The target was the HTH-type transcriptional regulator SarZ, from Bacillota.

Target sequence: MTKYSKMGIYLKRIDIAFDSRCNKMLKEVDMTHTQFKILMYMLNNQEKAMYQKDLETYFDLSNPTITGILNRLETKQFLKRVVSQEDARYRTIVLCPKTLKLEKKLKEIAHDMEQSLIHGLSKAEINQAFVLLEKMLNNVTK

Starting minibinder: FDLERFLAAVDAANADDSPEERRRRRRRLRRVYRRARRLARRAGWGPDDTELYIRLQLRNAARALSRGELDPD

In silico complex, binder last:
């Protein structure tokens, strides 16, 4: 049968192990897995203005948490916050040239991350896993 | 940055496109250019970083348009 009898233990173990693996894959680009996820979201949404609130909403993270991540990313020159032309009270977030030059590499790393997780699963198994994971997510968020 | 030269190069790379597709792509890329120029100015970057930023934004948009990954409108 299975090594563990509780679904929650598997979810926690996978999360920790996957995060650790992803951080190792990201050493050459000087970012953590959390920072990577923020940058990839922005790279995939370059066509629209990006505000801190967008990141808080998408990632379901508090304002202080996102602020801390943005501070570190700005210090590393991956992004910059600039005053919005429409409203000086708000800052829009722009990706620096450093990040844009890395886009192809980061997308390759993102692909490798997903492949490492689903290695050995058939197409049918992957599809079923999505269905099951979505149901479990719905159970605990509503 | 020479926007018309960039647009001409993109048109040449997509020579099979209809006149309507070419016009839509140019219009979209002009919007991308104006936004990128505005953001680079707000970021306070020097001329070299500004030109690089604009070029990369336009190149990414042109690639996305040719792959159908970005709405030309």

All structures and outcomes here came from computation, and none was measured by experiment.

## Candidate 1: V10A/W45Y

V10A/W45Y scored below the starting design, which remained the reference, meaning the best design so far. The mutations shortened a side chain in the binder's helix 1 and exchanged one aromatic for another in a loop. Neither design could be placed reliably on SarZ, so no contacts explained the drop.

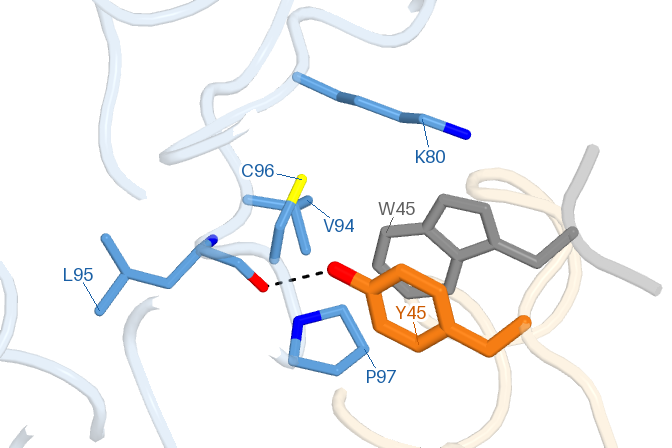
W45Y near target residues K80 and V94 to P97, with the old side chain gray, the new one orange and the target's residues blue. Each close-up shows one of several predicted models, with close polar atoms joined by dashes; the text follows the consensus of the predictions, so the two can differ.

## Candidate 2: W45Y/G46S

W45Y/G46S also underperformed in silico. Here the tyrosine came with the loss of a flexible glycine beside it in the loop. The binding mode stayed uncertain, and both mutations were dropped.

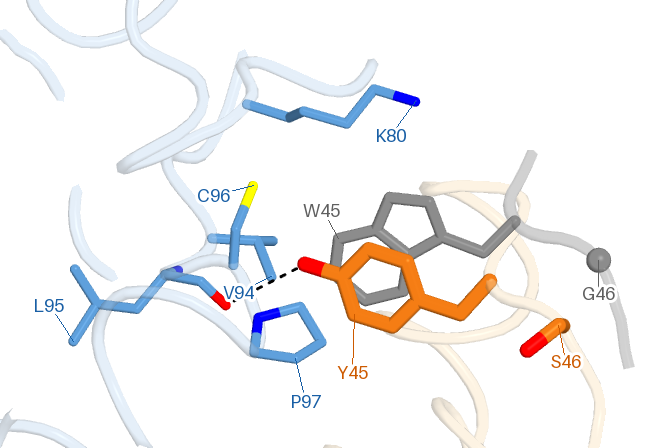
W45Y/G46S beside target residues K80 and V94 to P97.

## Candidate 3: R42A/W45F

R42A/W45F outperformed the start in silico and became the reference. A credible complex now emerged: binder A42, in helix 2, rested against target V82, while F45 in the loop lay on target V94, C96 and P97. A methyl group and a compact ring plausibly suited this nonpolar patch better than arginine and tryptophan, though neither mutation was tested alone.

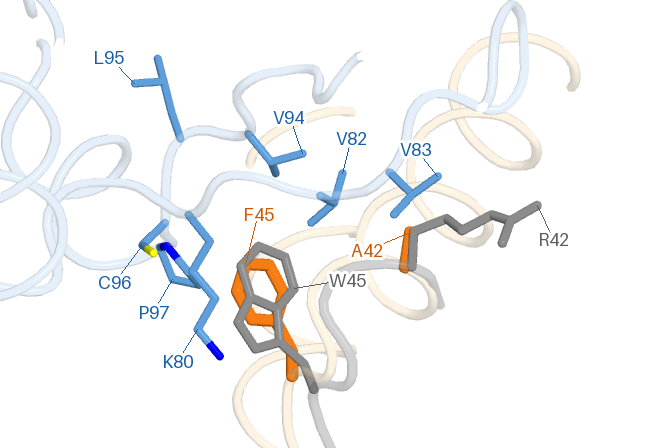
R42A/W45F with target residues including V82, V94, C96 and P97.

## Candidate 4: N60S

The single mutation N60S scored far above the reference and was carried forward. In helix 3, the asparagine had hydrogen-bonded to target E103. The serine instead sat against target Q46 and E47, with a hydrogen bond to E47. Binder R35 also reached that target loop, bonding to the backbone of E47 and touching K48 and A49, while binder L52 left target P97. The shorter polar side chain seemed to let the binder settle against the loop.

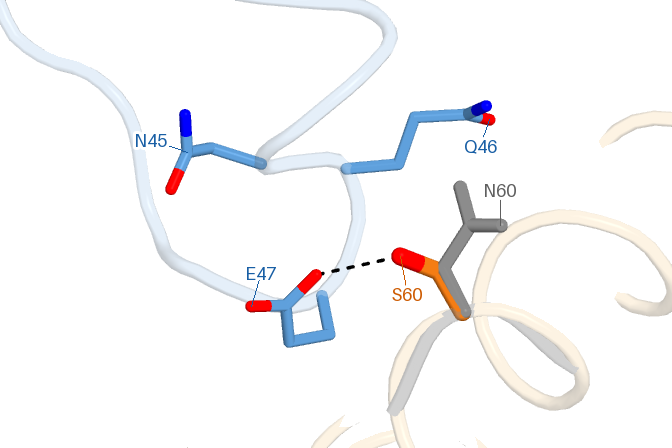
N60S near target N45, Q46 and E47, with the old binder laid onto the new pose.

## Candidate 5: L56H/S66A

With L56H/S66A, both in helix 3, the binder outperformed the reference in silico, and the pair was kept. Leucine had simply leaned on target L100. Histidine preserved that contact and added hydrogen bonds to the L100 backbone and to target E103. Binder L52 gained contact with target P97 and L100, although binder R35 left target A49, and the salt bridges from binder D49 and R59 to target K101 and E103 disappeared. Position 66 made no lasting contact with either side chain, so histidine was the likelier, but unproven, contributor.

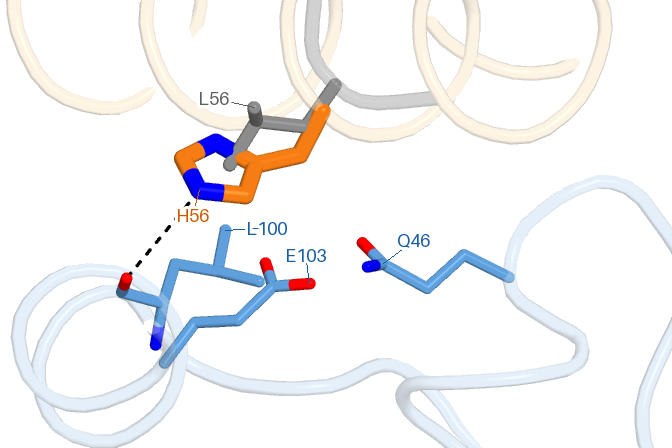
L56H with target Q46, L100 and E103.

## Candidate 6: L52T/Q57Y

L52T/Q57Y scored far below the reference. In helix 3, the shorter threonine still touched target P97 and K101 but no longer reached L100. The tyrosine touched L100 and, like the glutamine, hydrogen-bonded to target Q46. Farther away, binder R35 and S60 lost their hydrogen bonds to target E47, suggesting that the changes in bulk had disturbed the fit at the loop.

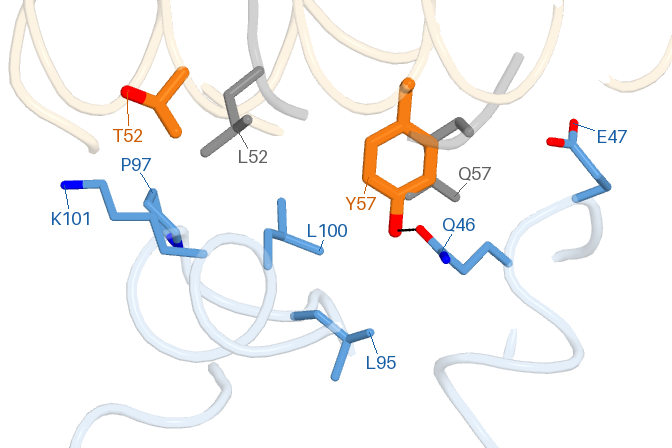
L52T/Q57Y among target residues including Q46, E47, P97, L100 and K101.

## Candidate 7: F45A/L52M

F45A/L52M underperformed in silico by a wide margin, and no dependable complex was predicted. Alanine removed the ring that had covered target V94, C96 and P97, while a more flexible methionine replaced the leucine on target P97, L100 and K101. Together they probably undermined the nonpolar center of the interface.

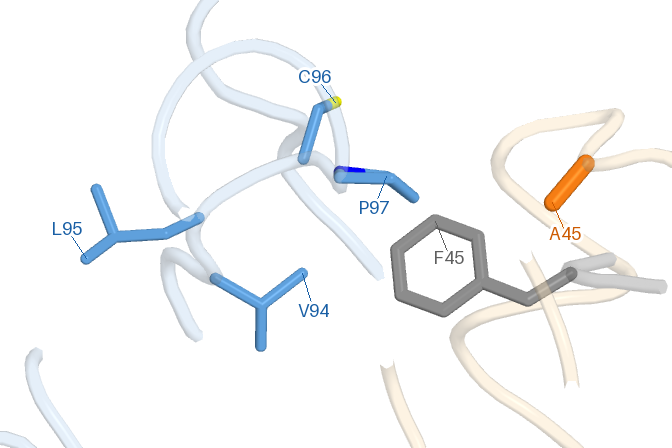
F45A beside target residues V94 to P97.

## Candidate 8: L39Y/F45D

The score for L39Y/F45D fell far below that of the reference. In helix 2, tyrosine kept the leucine's contact with target T92, traded V94 for V82 and Q85, and bonded to the Q85 backbone. Aspartate only grazed target P97, giving up the phenylalanine's broad contact. Binder A42 and A43 also lost their hold on target V82 and K80. The new contacts apparently could not offset placing a short, charged side chain by a nonpolar patch.

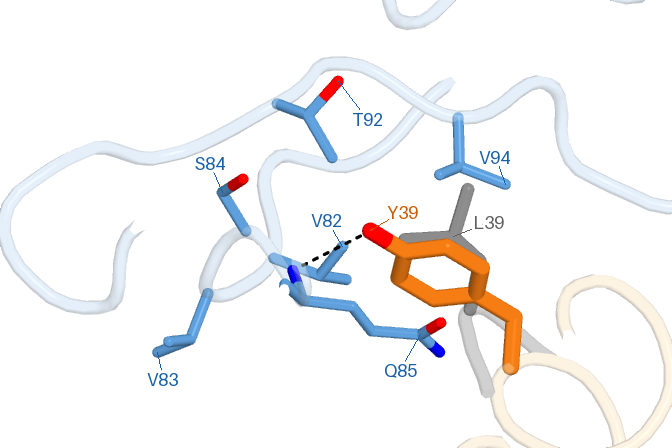
L39Y with target residues including V82, Q85, T92 and V94.

## Candidate 9: H56Y/A61E

H56Y/A61E, in helix 3, underperformed badly in silico. Tyrosine touched target Q46, L100 and E103 and hydrogen-bonded to Q46 and E103, but lacked histidine's bond to the L100 backbone. Where alanine had nestled against target E47, glutamate hardly made contact, and binder R35 lost its bond there. Repulsion between the glutamates was a possible cause, as was the bulkier ring.

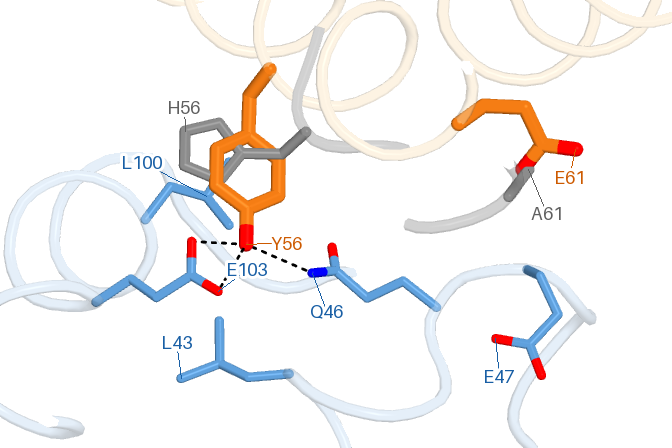
H56Y/A61E with target L43, Q46, E47, L100 and E103.

## Candidate 10: A43V/H56L

A43V/H56L scored far below the reference. In helix 2, valine pressed against target K80 and V94, but alanine's backbone hydrogen bond to K80 was gone. Leucine still touched target L100 but could not make histidine's hydrogen bonds. The salt bridges from binder D49 and R59 returned without rescuing the candidate, hinting that exposed charge pairs were worth less than the bonds and packing they replaced.

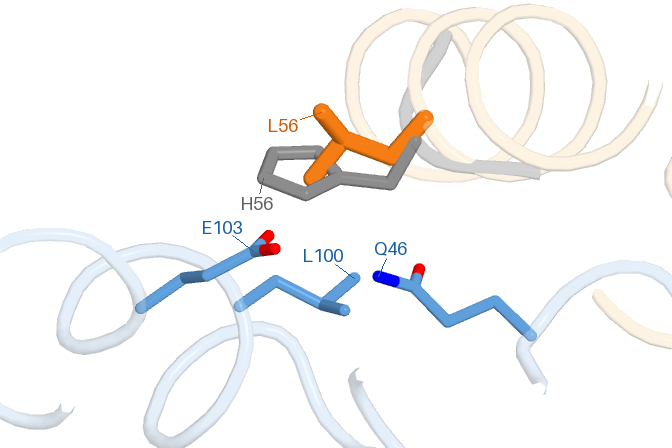
H56L beside target Q46, L100 and E103.

## Candidate 11: L39K/E69D

In silico, L39K/E69D underperformed the reference. Lysine retained the leucine's contact with target V94 but lost T92, although binder R38 gained a backbone hydrogen bond to target Q85. In the binder's tail, E69 had only brushed target K48, and aspartate found no stable partner. A poorer fit of lysine on the target's strand was the more plausible explanation.

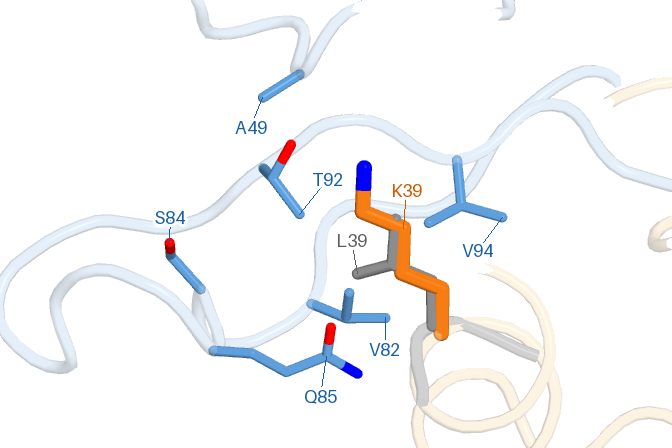
L39K near target residues including V82, Q85, T92 and V94.

## Candidate 12: R63E

R63E scored about level with the reference and was not adopted. The arginine, in helix 3, had been close to the similarly charged target K107. Glutamate removed that pairing but formed no lasting contact, so the repulsion had probably cost little.

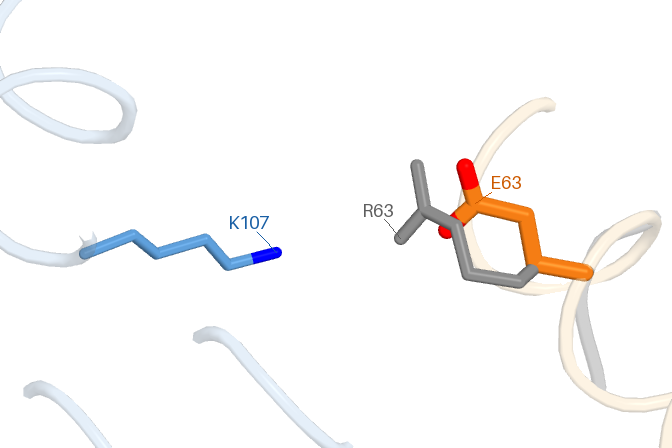
R63E and target K107.

## Candidate 13: A43D/H56N

A43D/H56N greatly underperformed in silico, leaving the binder without a trustworthy placement. Both positions had made hydrogen bonds, A43 to target K80 and H56 to target L100 and E103. Aspartate might have paired with the lysine, and asparagine can hydrogen-bond, but there were no reliable contacts to show why these substitutes fell short.

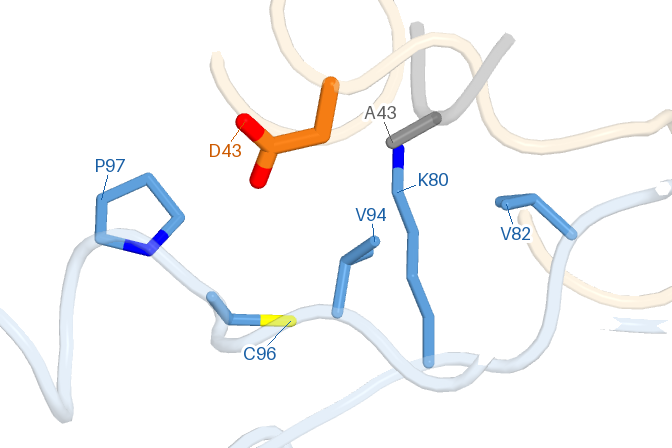
A43D with target K80, V82, V94, C96 and P97.

## Candidate 14: S60H

On its own, S60H scored below the reference. Histidine kept the serine's contact with target Q46 and its bond to E47, and also reached N44. However, binder L39, L52 and A61 came away from target T92, L100 and E47, respectively. Making room for the ring seemed to loosen packing across the interface.

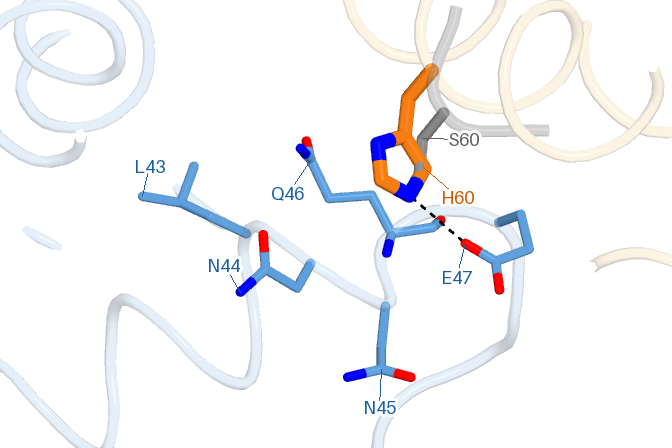
S60H alongside target residues L43 to E47.

## Candidate 15: S60N

The reversion S60N underperformed in silico. Asparagine only skimmed target L43 and Q46 and lacked the serine's bond to E47. Binder Q57 gained a bond to the target's Q46 backbone, but binder L39 left target T92. This supported the idea that serine's small size and its hydroxyl both suited the site.

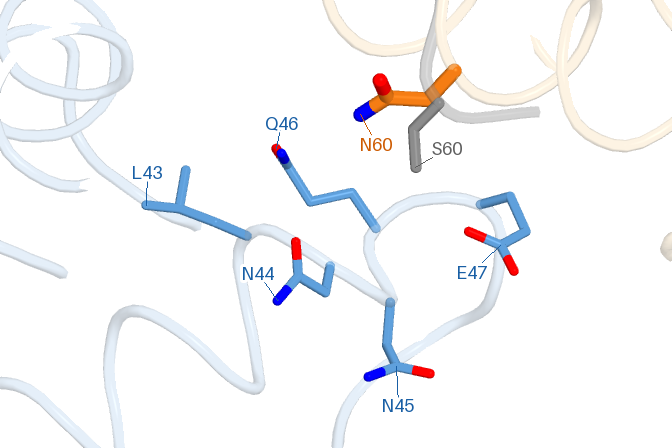
S60N alongside target residues L43 to E47.

## Candidate 16: F45E/A61K

F45E/A61K scored far below the reference and gave no convincing binding mode. Charged side chains replaced the ring on target V94, C96 and P97 and the alanine on target E47. Any attraction between lysine and E47 was evidently insufficient. Loss of the ring was a likely cause, although the two effects could not be separated.

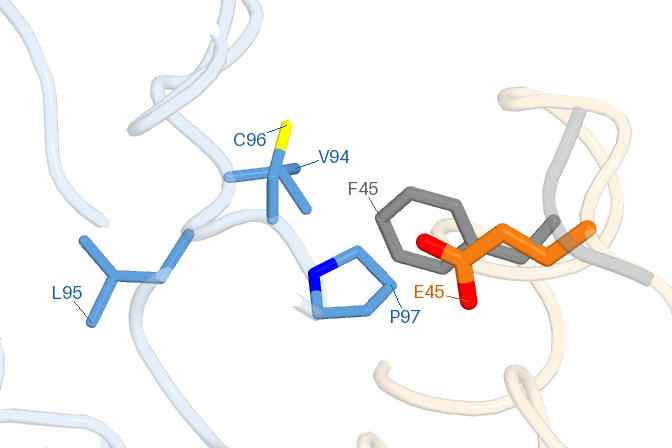
F45E near target V94 to P97, with the variant laid onto the earlier design's pose.

## Candidate 17: Y53M/S60N

Y53M/S60N underperformed the reference in silico. Methionine, in helix 3, touched target V94 and L100 as tyrosine had. Asparagine bonded to the backbone of target L43 instead of to E47, while binder F45 lost target C96 and binder Q57 shifted its bond to the backbone of target Q46. Because S60N alone had already scored lower, the methionine's effect remained unclear.

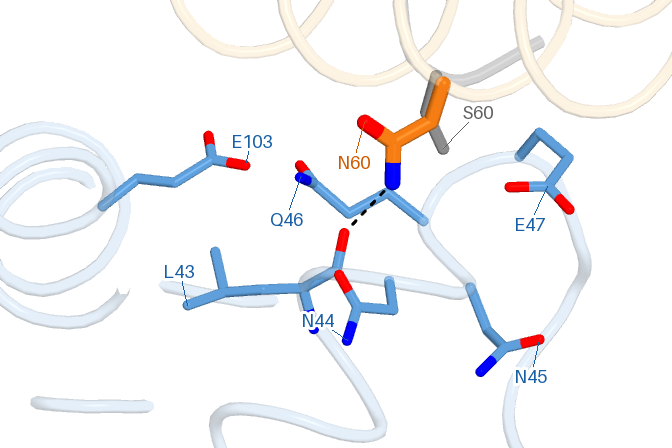
S60N with target residues L43 to E47 and E103.

## The resulting design

Candidate 5 was the best overall. Carrying R42A/W45F/L56H/N60S/S66A, it scored far above the start and had a confidently predicted interface.

Final sequence: FDLERFLAAVDAANADDSPEERRRRRRRLRRVYRRARRLARAAGFGPDDTELYIRHQLRSAARALARGELDPD

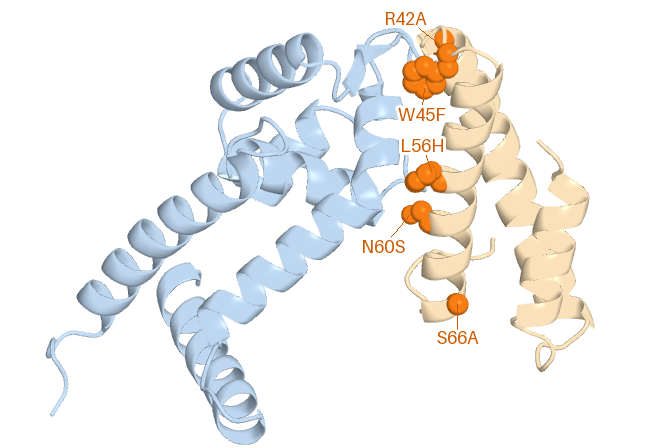
The whole final complex, with SarZ pale blue, the binder pale orange and side chains that differ from the start as orange spheres.

## What SarZ wanted from a binder

The predictions favored a nonpolar center, with binder F45 on target V94, C96 and P97, flanked by binder L39, L52 and Y53 across the target surface from T92 to K101. They also favored alanines at binder positions 42 and 43, close against target V82 and K80.

Around that center, they favored polar side chains of a fitting size: histidine at binder position 56, bonding to target E103 and the L100 backbone, and serine at 60, bonding to target E47. Binder R35, Q57 and a small A61 completed the contact with the target's Q46 and E47.

The clearest thing to avoid was a larger residue at binder position 60. On the weaker evidence of paired mutations, the predictions also disfavored charges at binder positions 39, 43, 45 and 61, and replacement of F45, L52 or H56. Peripheral charge matching appeared to matter less than close packing and well-placed hydrogen bonds.